# Designing a minibinder for a bacterial DUF86 protein

The target is a bacterial DUF86 domain-containing protein, and the sequence shown may be just one domain of it.

Target sequence: MNLKNDRIYLEHILDEIYRIEDFLQGWTENEFLTSDVTADHYAVVRGLEIIGEAASKVSQAYRNDHPELPWRDMIDMRNKVIHEYLSVEYSVVWKTATEDLPLLKRQIESVLKA

Starting binder, 75 residues: MTKEELLEEVERIKEIFKKKLSENGSPEGKRYLKHLEYLAEDAEFYYNYLPDTLEKYYDDYVKPFFKFYKKFLGL

The predicted pose of the binder on its target:
């Protein structure tokens, strides 16, 4: 039942985006980049990794039916924010979460309504 | 540790911390409860749909996150 799981993966990606937005509410970029690592920082990075993991499991057939979604960008999302030795680049985390995720959210919402 | 044992451990720790955090009543305590609930929901997602990577999820995110809960609770 790959098609059944495909929607579940997308629904979870959408949930992760909502969570990331919620956790970043109240932060400024400067505060986020200069603060010691907090539970919010870990949660945002966790969300970005889960987005990539879930996207990587969506079937090729489903991806072919929905070429409007940025599959490569989603799958590569963890790689954008994690450097060698598992260090995190929080400026990229902030940019990804505040600049890329709002568009992705709308795209996935549109797909799931259809 | 089996995938079932990992999920059970996450749920057990969630319930212990949930009880202590709900007694806190503060905005900070409520925010930690939100983090804990989502962390447990993600563990269940991994168990059901990404089971081969559940142990990595536990090591990378669950263990470090409990550091924040312990610090808040004075444990």

The site is mostly helical. It combines the target's nonpolar and aromatic residues, including Y9, F23, A39, Y42 and I50, with charged ones such as R19, D40, R46 and E53. The binder meets it mainly through helices 2 and 3.

All structures and binding outcomes here are computed predictions, not laboratory measurements. Each variant makes substitutions in the running best, initially the starting binder, and is compared with it.

## 1. E41G+F45M

What happens when E41G+F45M alters helix 2?

The variant ranks far lower, so the starting binder stays. Binder E41 formed a salt bridge with target R19, while F45 rested against target Y9, H12, I50 and A54. The variant cannot be placed reliably on the target. Losing the charge, losing the ring or loosening the helix with glycine could each contribute.

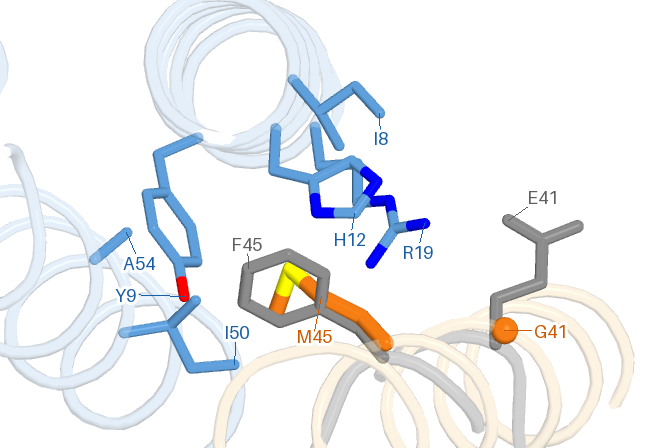
E41G+F45M near target Y9, H12, R19 and I50, with old side chains gray, new ones orange and target residues blue. Throughout, dashed lines are the polar contacts of just the one model drawn; the text goes by what most predictions agree on, which may be fewer bonds.

## 2. T53Q+F65M

How does T53Q+F65M, in helix 3, fare?

It comes out ahead in the prediction and becomes the running best. Binder T53 only grazed target E53, whereas the longer glutamine packs against it. M65 keeps the phenylalanine's contacts with target A39 and Y42, and binder Y46 gains a hydrogen bond to target E53. A closer fit around that glutamate may help, though neither substitution can be credited alone.

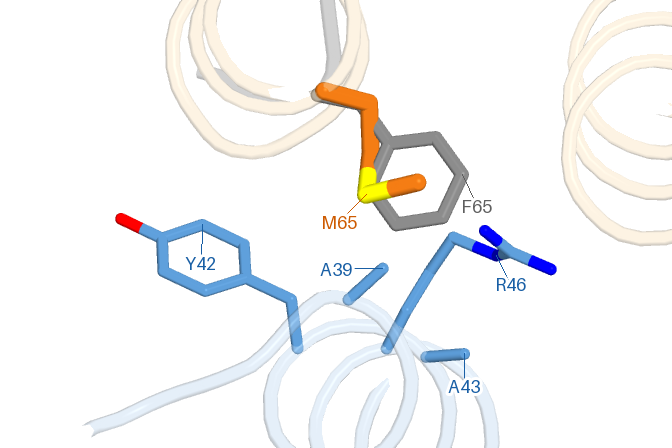
F65M beside target A39, Y42, A43 and R46.

## 3. F45W+Y46F

What follows from exchanging aromatic rings in helix 2 with F45W+Y46F?

This variant is expected to be a much weaker binder and is set aside. W45 touches target Y9, H12 and A54, as F45 does in the running best. F46 keeps target I50 but, lacking a hydroxyl, loses the hydrogen bond and packing with target E53. Binder Y49 also leaves target N5. The missing bond, the bulkier tryptophan or both may be responsible.

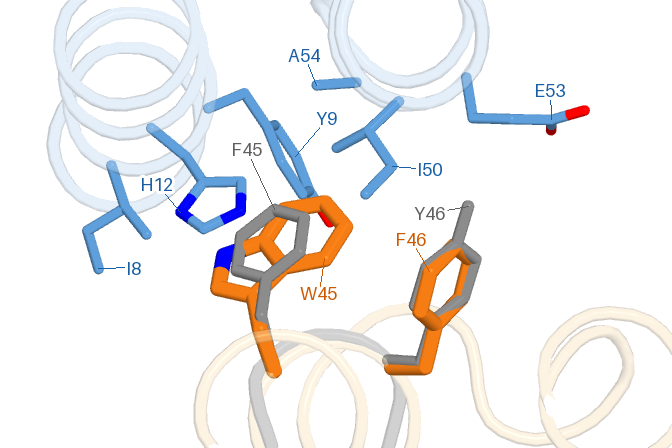
F45W+Y46F among target Y9, H12, I50, E53 and A54.

## 4. Y69F

What does removing a hydroxyl from helix 3 with Y69F do?

The substitution is predicted to be advantageous and joins the running best. Neither ring makes lasting contact with the target, although binder R31 now packs against target F23. The effect is presumably indirect, and the contacts do not establish its cause.

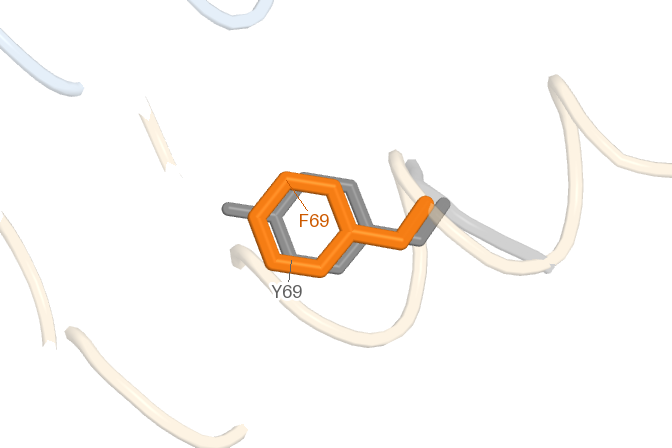
Y69F, with no target residue close enough to draw.

## 5. F45P+M65E

Where does F45P+M65E, spanning helices 2 and 3, rank?

It ranks far lower and is dropped. Binder F45 lay against target Y9, H12 and A54, and M65 against target A39, but no dependable pose emerges for the variant. Proline removes the ring and tends to break helices, while glutamate brings charge to a nonpolar contact. Either could be costly.

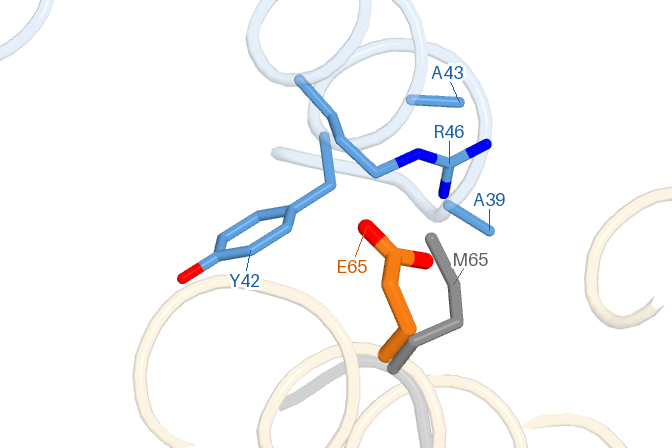
M65E near target A39 and Y42, with the variant laid onto the earlier design's pose.

## 6. S26T

How does the prediction respond to S26T in a binder loop?

The ranking is about the same, and the running best stays. Neither serine nor threonine touches the target consistently, so the extra methyl group probably has little to act on.

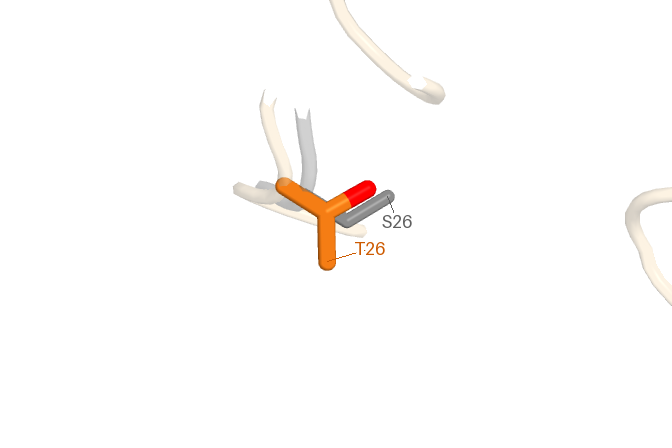
S26T, with no target residue near enough to show.

## 7. D42E+F68Y

What comes of D42E+F68Y, which enlarges side chains in helices 2 and 3?

The pair is predicted to be tolerated, without displacing the running best. Like D42, binder E42 hydrogen-bonds to target H12, pairs with R19, touches I50 and lies near the like-charged E16. It adds packing on target H12 but loses the salt bridge to R46. Y68 keeps target T38, A39 and Y42 while giving up V37.

Elsewhere, binder R31 gains hydrogen bonds to the target backbone at D22 and Q25, and F45 loses target A54. Gains and losses may roughly cancel.

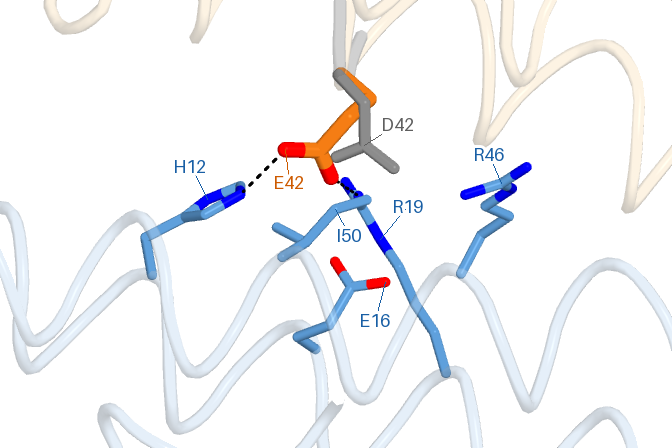
D42E among target H12, E16, R19, R46 and I50.

## 8. F45I+L50N

What is the effect of F45I+L50N, in helix 2 and the following loop?

The variant falls far behind in the prediction and is not kept. I45 merely brushes target H12, E16 and I50, in place of the ring's packing on Y9, H12 and A54. Binder L50 lay against target E53 and K57; asparagine loses K57 but hydrogen-bonds to E53.

Binder D42 and Y46 also lose their hydrogen bonds to target H12 and E53, respectively, though Y46 finds target E49. The new polar contacts seem a poor exchange for the lost packing.

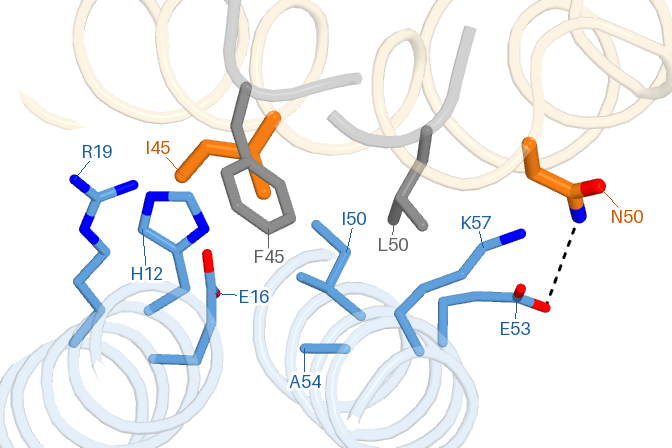
F45I+L50N near target H12, I50, E53, A54 and K57.

## 9. R31E+F68L

How does R31E+F68L, in helices 2 and 3, compare?

It is expected to be a weaker binder, so the running best stands. Binder R31 packed against target F23, hydrogen-bonded to its backbone and formed a salt bridge with target D40. Glutamate loses all of this and puts a negative charge near D40. L68 retains target A39 and Y42 but not V37 or T38. The charge reversal is a plausible cause, though it is not tested alone.

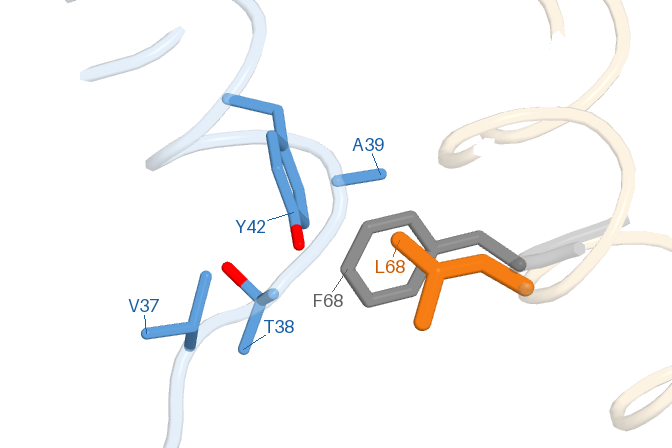
F68L beside target V37, T38, A39 and Y42.

## 10. F45L

What does F45L do by itself in helix 2?

It is predicted to be severely damaging and is discarded. Leucine holds on to target H12 but loses Y9 and A54, and binder D42 no longer hydrogen-bonds to H12. This lone substitution suggests that hydrophobicity is not enough here. Phenylalanine's flat ring probably spans the patch in a way leucine cannot.

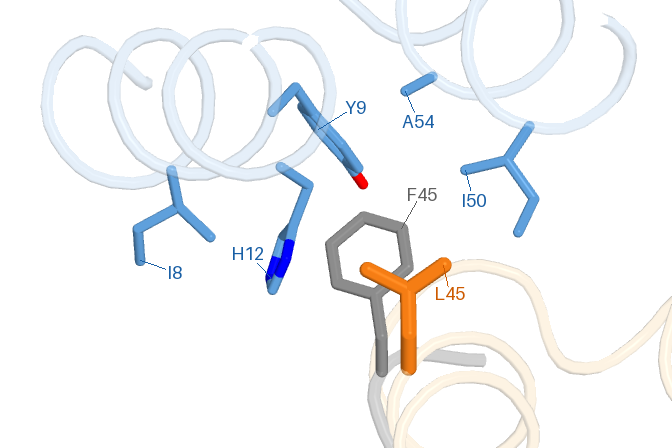
F45L among target I8, Y9, H12, I50 and A54.

## 11. Y38E+F45L

What happens when that substitution has a partner in helix 2, in Y38E+F45L?

The variant ranks far below the running best, which stays. E38 preserves the tyrosine's packing on target R19 and F23 and adds a salt bridge to R19. L45 again packs only against target H12, and the hydrogen bond from binder D42 to H12 is again absent. F45L could account for the drop, so Y38E's own effect is unclear.

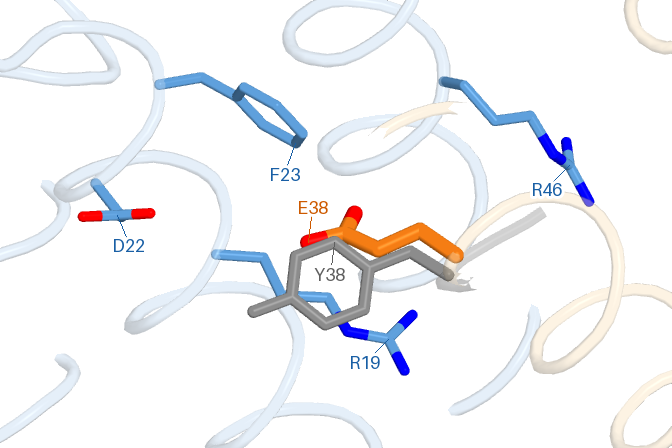
Y38E near target R19, D22, F23 and R46.

## 12. Y32L

How does Y32L, in helix 2, fare?

The prediction is essentially level, and the tyrosine is retained. Binder Y32 packed against target A39, which leucine scarcely reaches, and binder K34 stops packing on target D22. These contacts appear to contribute little.

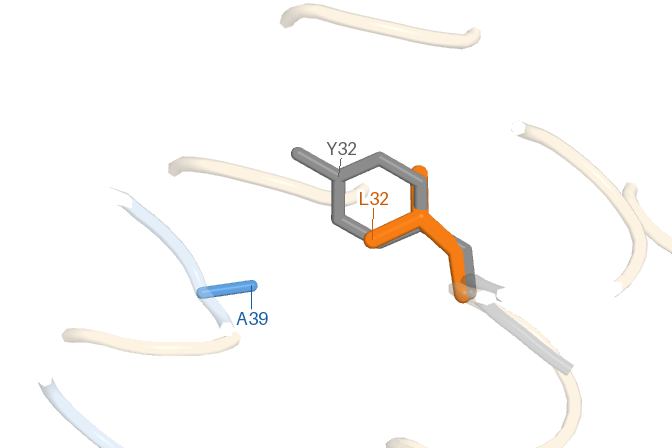
Y32L beside target A39.

## 13. Y32H+F68H

What results from placing histidines in helices 2 and 3 with Y32H+F68H?

The pair is predicted to be tolerated but is not carried forward. H32 makes only glancing contact with target A39. H68 loses target V37, keeps T38, A39 and Y42, and hydrogen-bonds to the backbone of A39. Binder M65 gains contact with target Y42. This patch seems able to accept a polar ring.

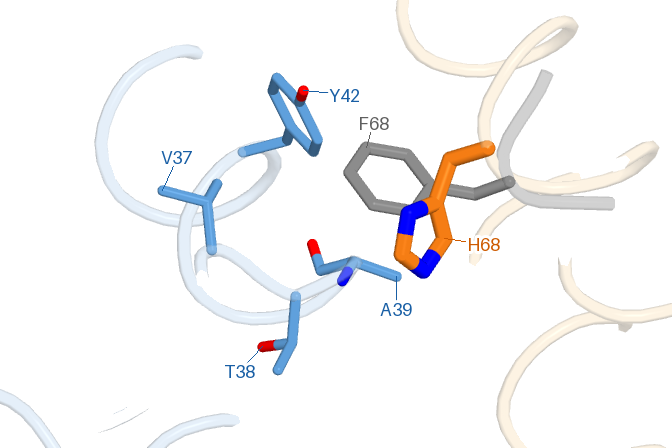
F68H near target V37, T38, A39 and Y42.

## 14. D42S

What does removing a charge from helix 2 with D42S do?

The variant ranks about the same, leaving the running best in place. Serine gives up the salt bridges to target R19 and R46 and the contacts with H12 and I50, and instead hydrogen-bonds to target E16 and R19. Relief from repulsion by E16, together with the new bonds, may offset the losses.

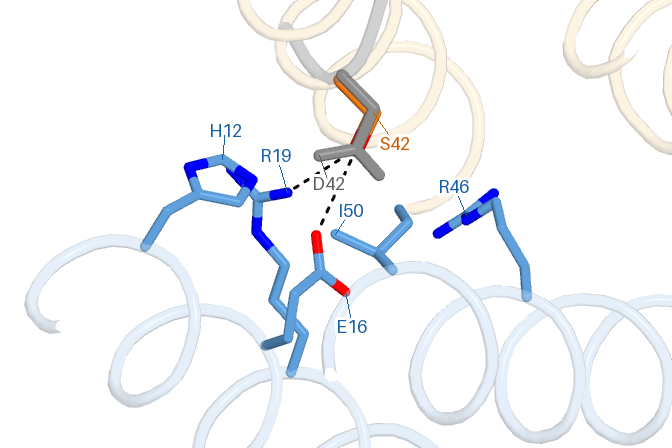
D42S among target H12, E16, R19, R46 and I50.

## 15. Y38D+Y57V

Where does Y38D+Y57V, replacing tyrosines in helices 2 and 3, rank?

It comes out far behind in the prediction and is abandoned. Binder Y38 covered target R19 and F23, and Y57 lay against target R46. The variant's position on the target is too uncertain to assign contacts. Shorter side chains may fail to cover these surfaces, but the substitutions cannot be judged separately.

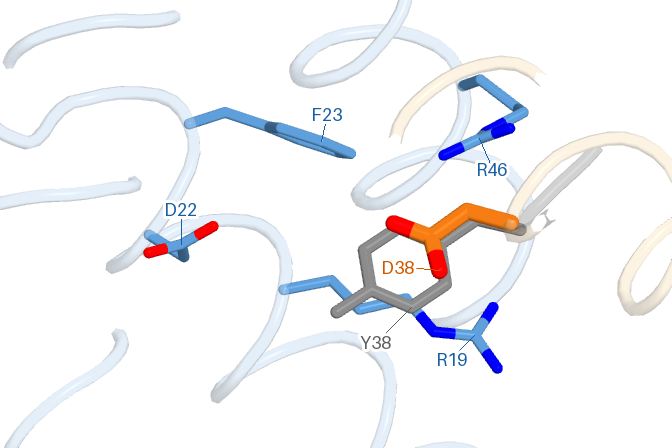
Y38D near target R19, D22, F23 and R46.

## 16. P64I+F68I

How does P64I+F68I, in helix 3, compare?

The variant is expected to be a stronger binder and becomes the running best. I64 packs against target Y42, as proline did. I68 keeps target A39 and Y42 but releases V37 and T38. Binder Y61 gains target A43, while salt bridges from binder D42 to target R46 and binder K56 to target E49 disappear.

Replacing proline restores a backbone NH and may steady the helix. That is an inference, since neither substitution is tested alone.

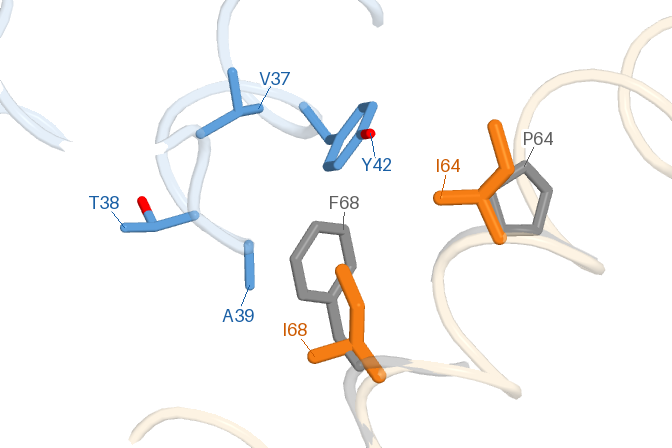
P64I+F68I beside target V37, T38, A39 and Y42.

## 17. D60R

What follows from reversing a charge in helix 3 with D60R?

The predicted outcome hardly changes, and D60R is not adopted. Binder D60 has no persistent target contact in the running best. Arginine packs against target E49 and forms a salt bridge with it, but also approaches the positive target R78. The salt bridges lost in variant 16 return, while binder Y61 loses target Y42 and A43. These effects may balance.

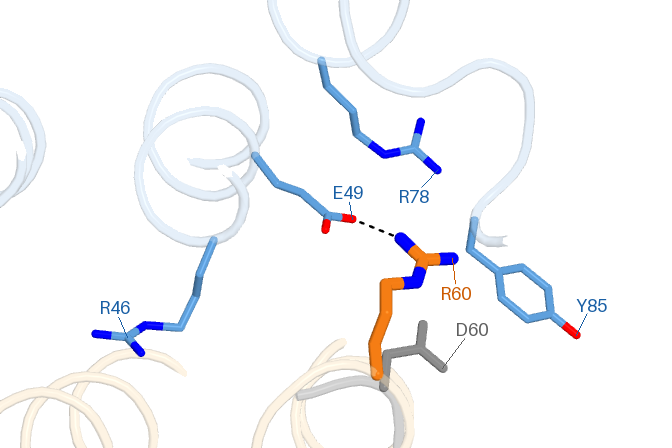
D60R near target R46, E49, R78 and Y85.

## What this target wants from a binder

The overall best is variant 16, carrying T53Q+P64I+F65M+F68I+Y69F. It ranks far higher than the starting binder, and its interface is predicted with confidence.

Final binder: MTKEELLEEVERIKEIFKKKLSENGSPEGKRYLKHLEYLAEDAEFYYNYLPDQLEKYYDDYVKIMFKIFKKFLGL

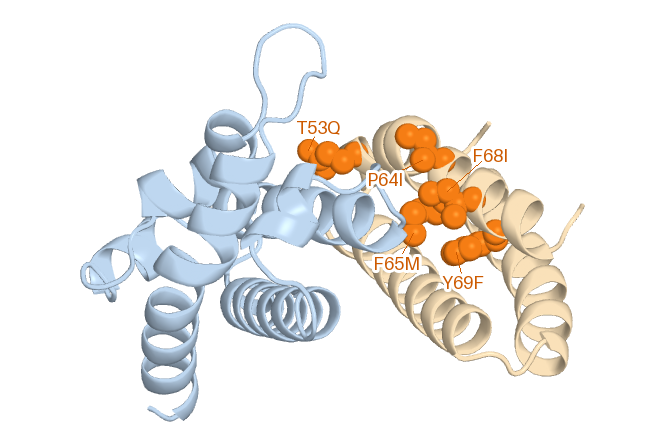
The final complex, with the target pale blue, the binder pale orange and side chains that differ from the start as orange spheres.

The predictions most clearly favor phenylalanine at binder position 45, against target Y9, H12 and A54. Every variant replacing it ranks far lower, although only leucine is tested alone.

With evidence only from paired substitutions, they also favor keeping binder R31 beside target F23 and D40, E41 and Y38 at target R19, Y46 and L50 around target E53, and Y57 against target R46. Binder H35 and Y49 add packing and hydrogen bonds but are never varied.

In helix 3, the favored combination sets nonpolar I64, M65 and I68 against the target's A39 and Y42 patch, with Q53 and F69 also retained. Binder position 42 accepts an acid or serine, position 68 accepts several shapes, and the substitutions at 26, 32 and 60 make little difference.

The predictions argue against replacing binder F45, probably against an acid at position 31, and against counting on new salt bridges or hydrogen bonds to make up for lost packing.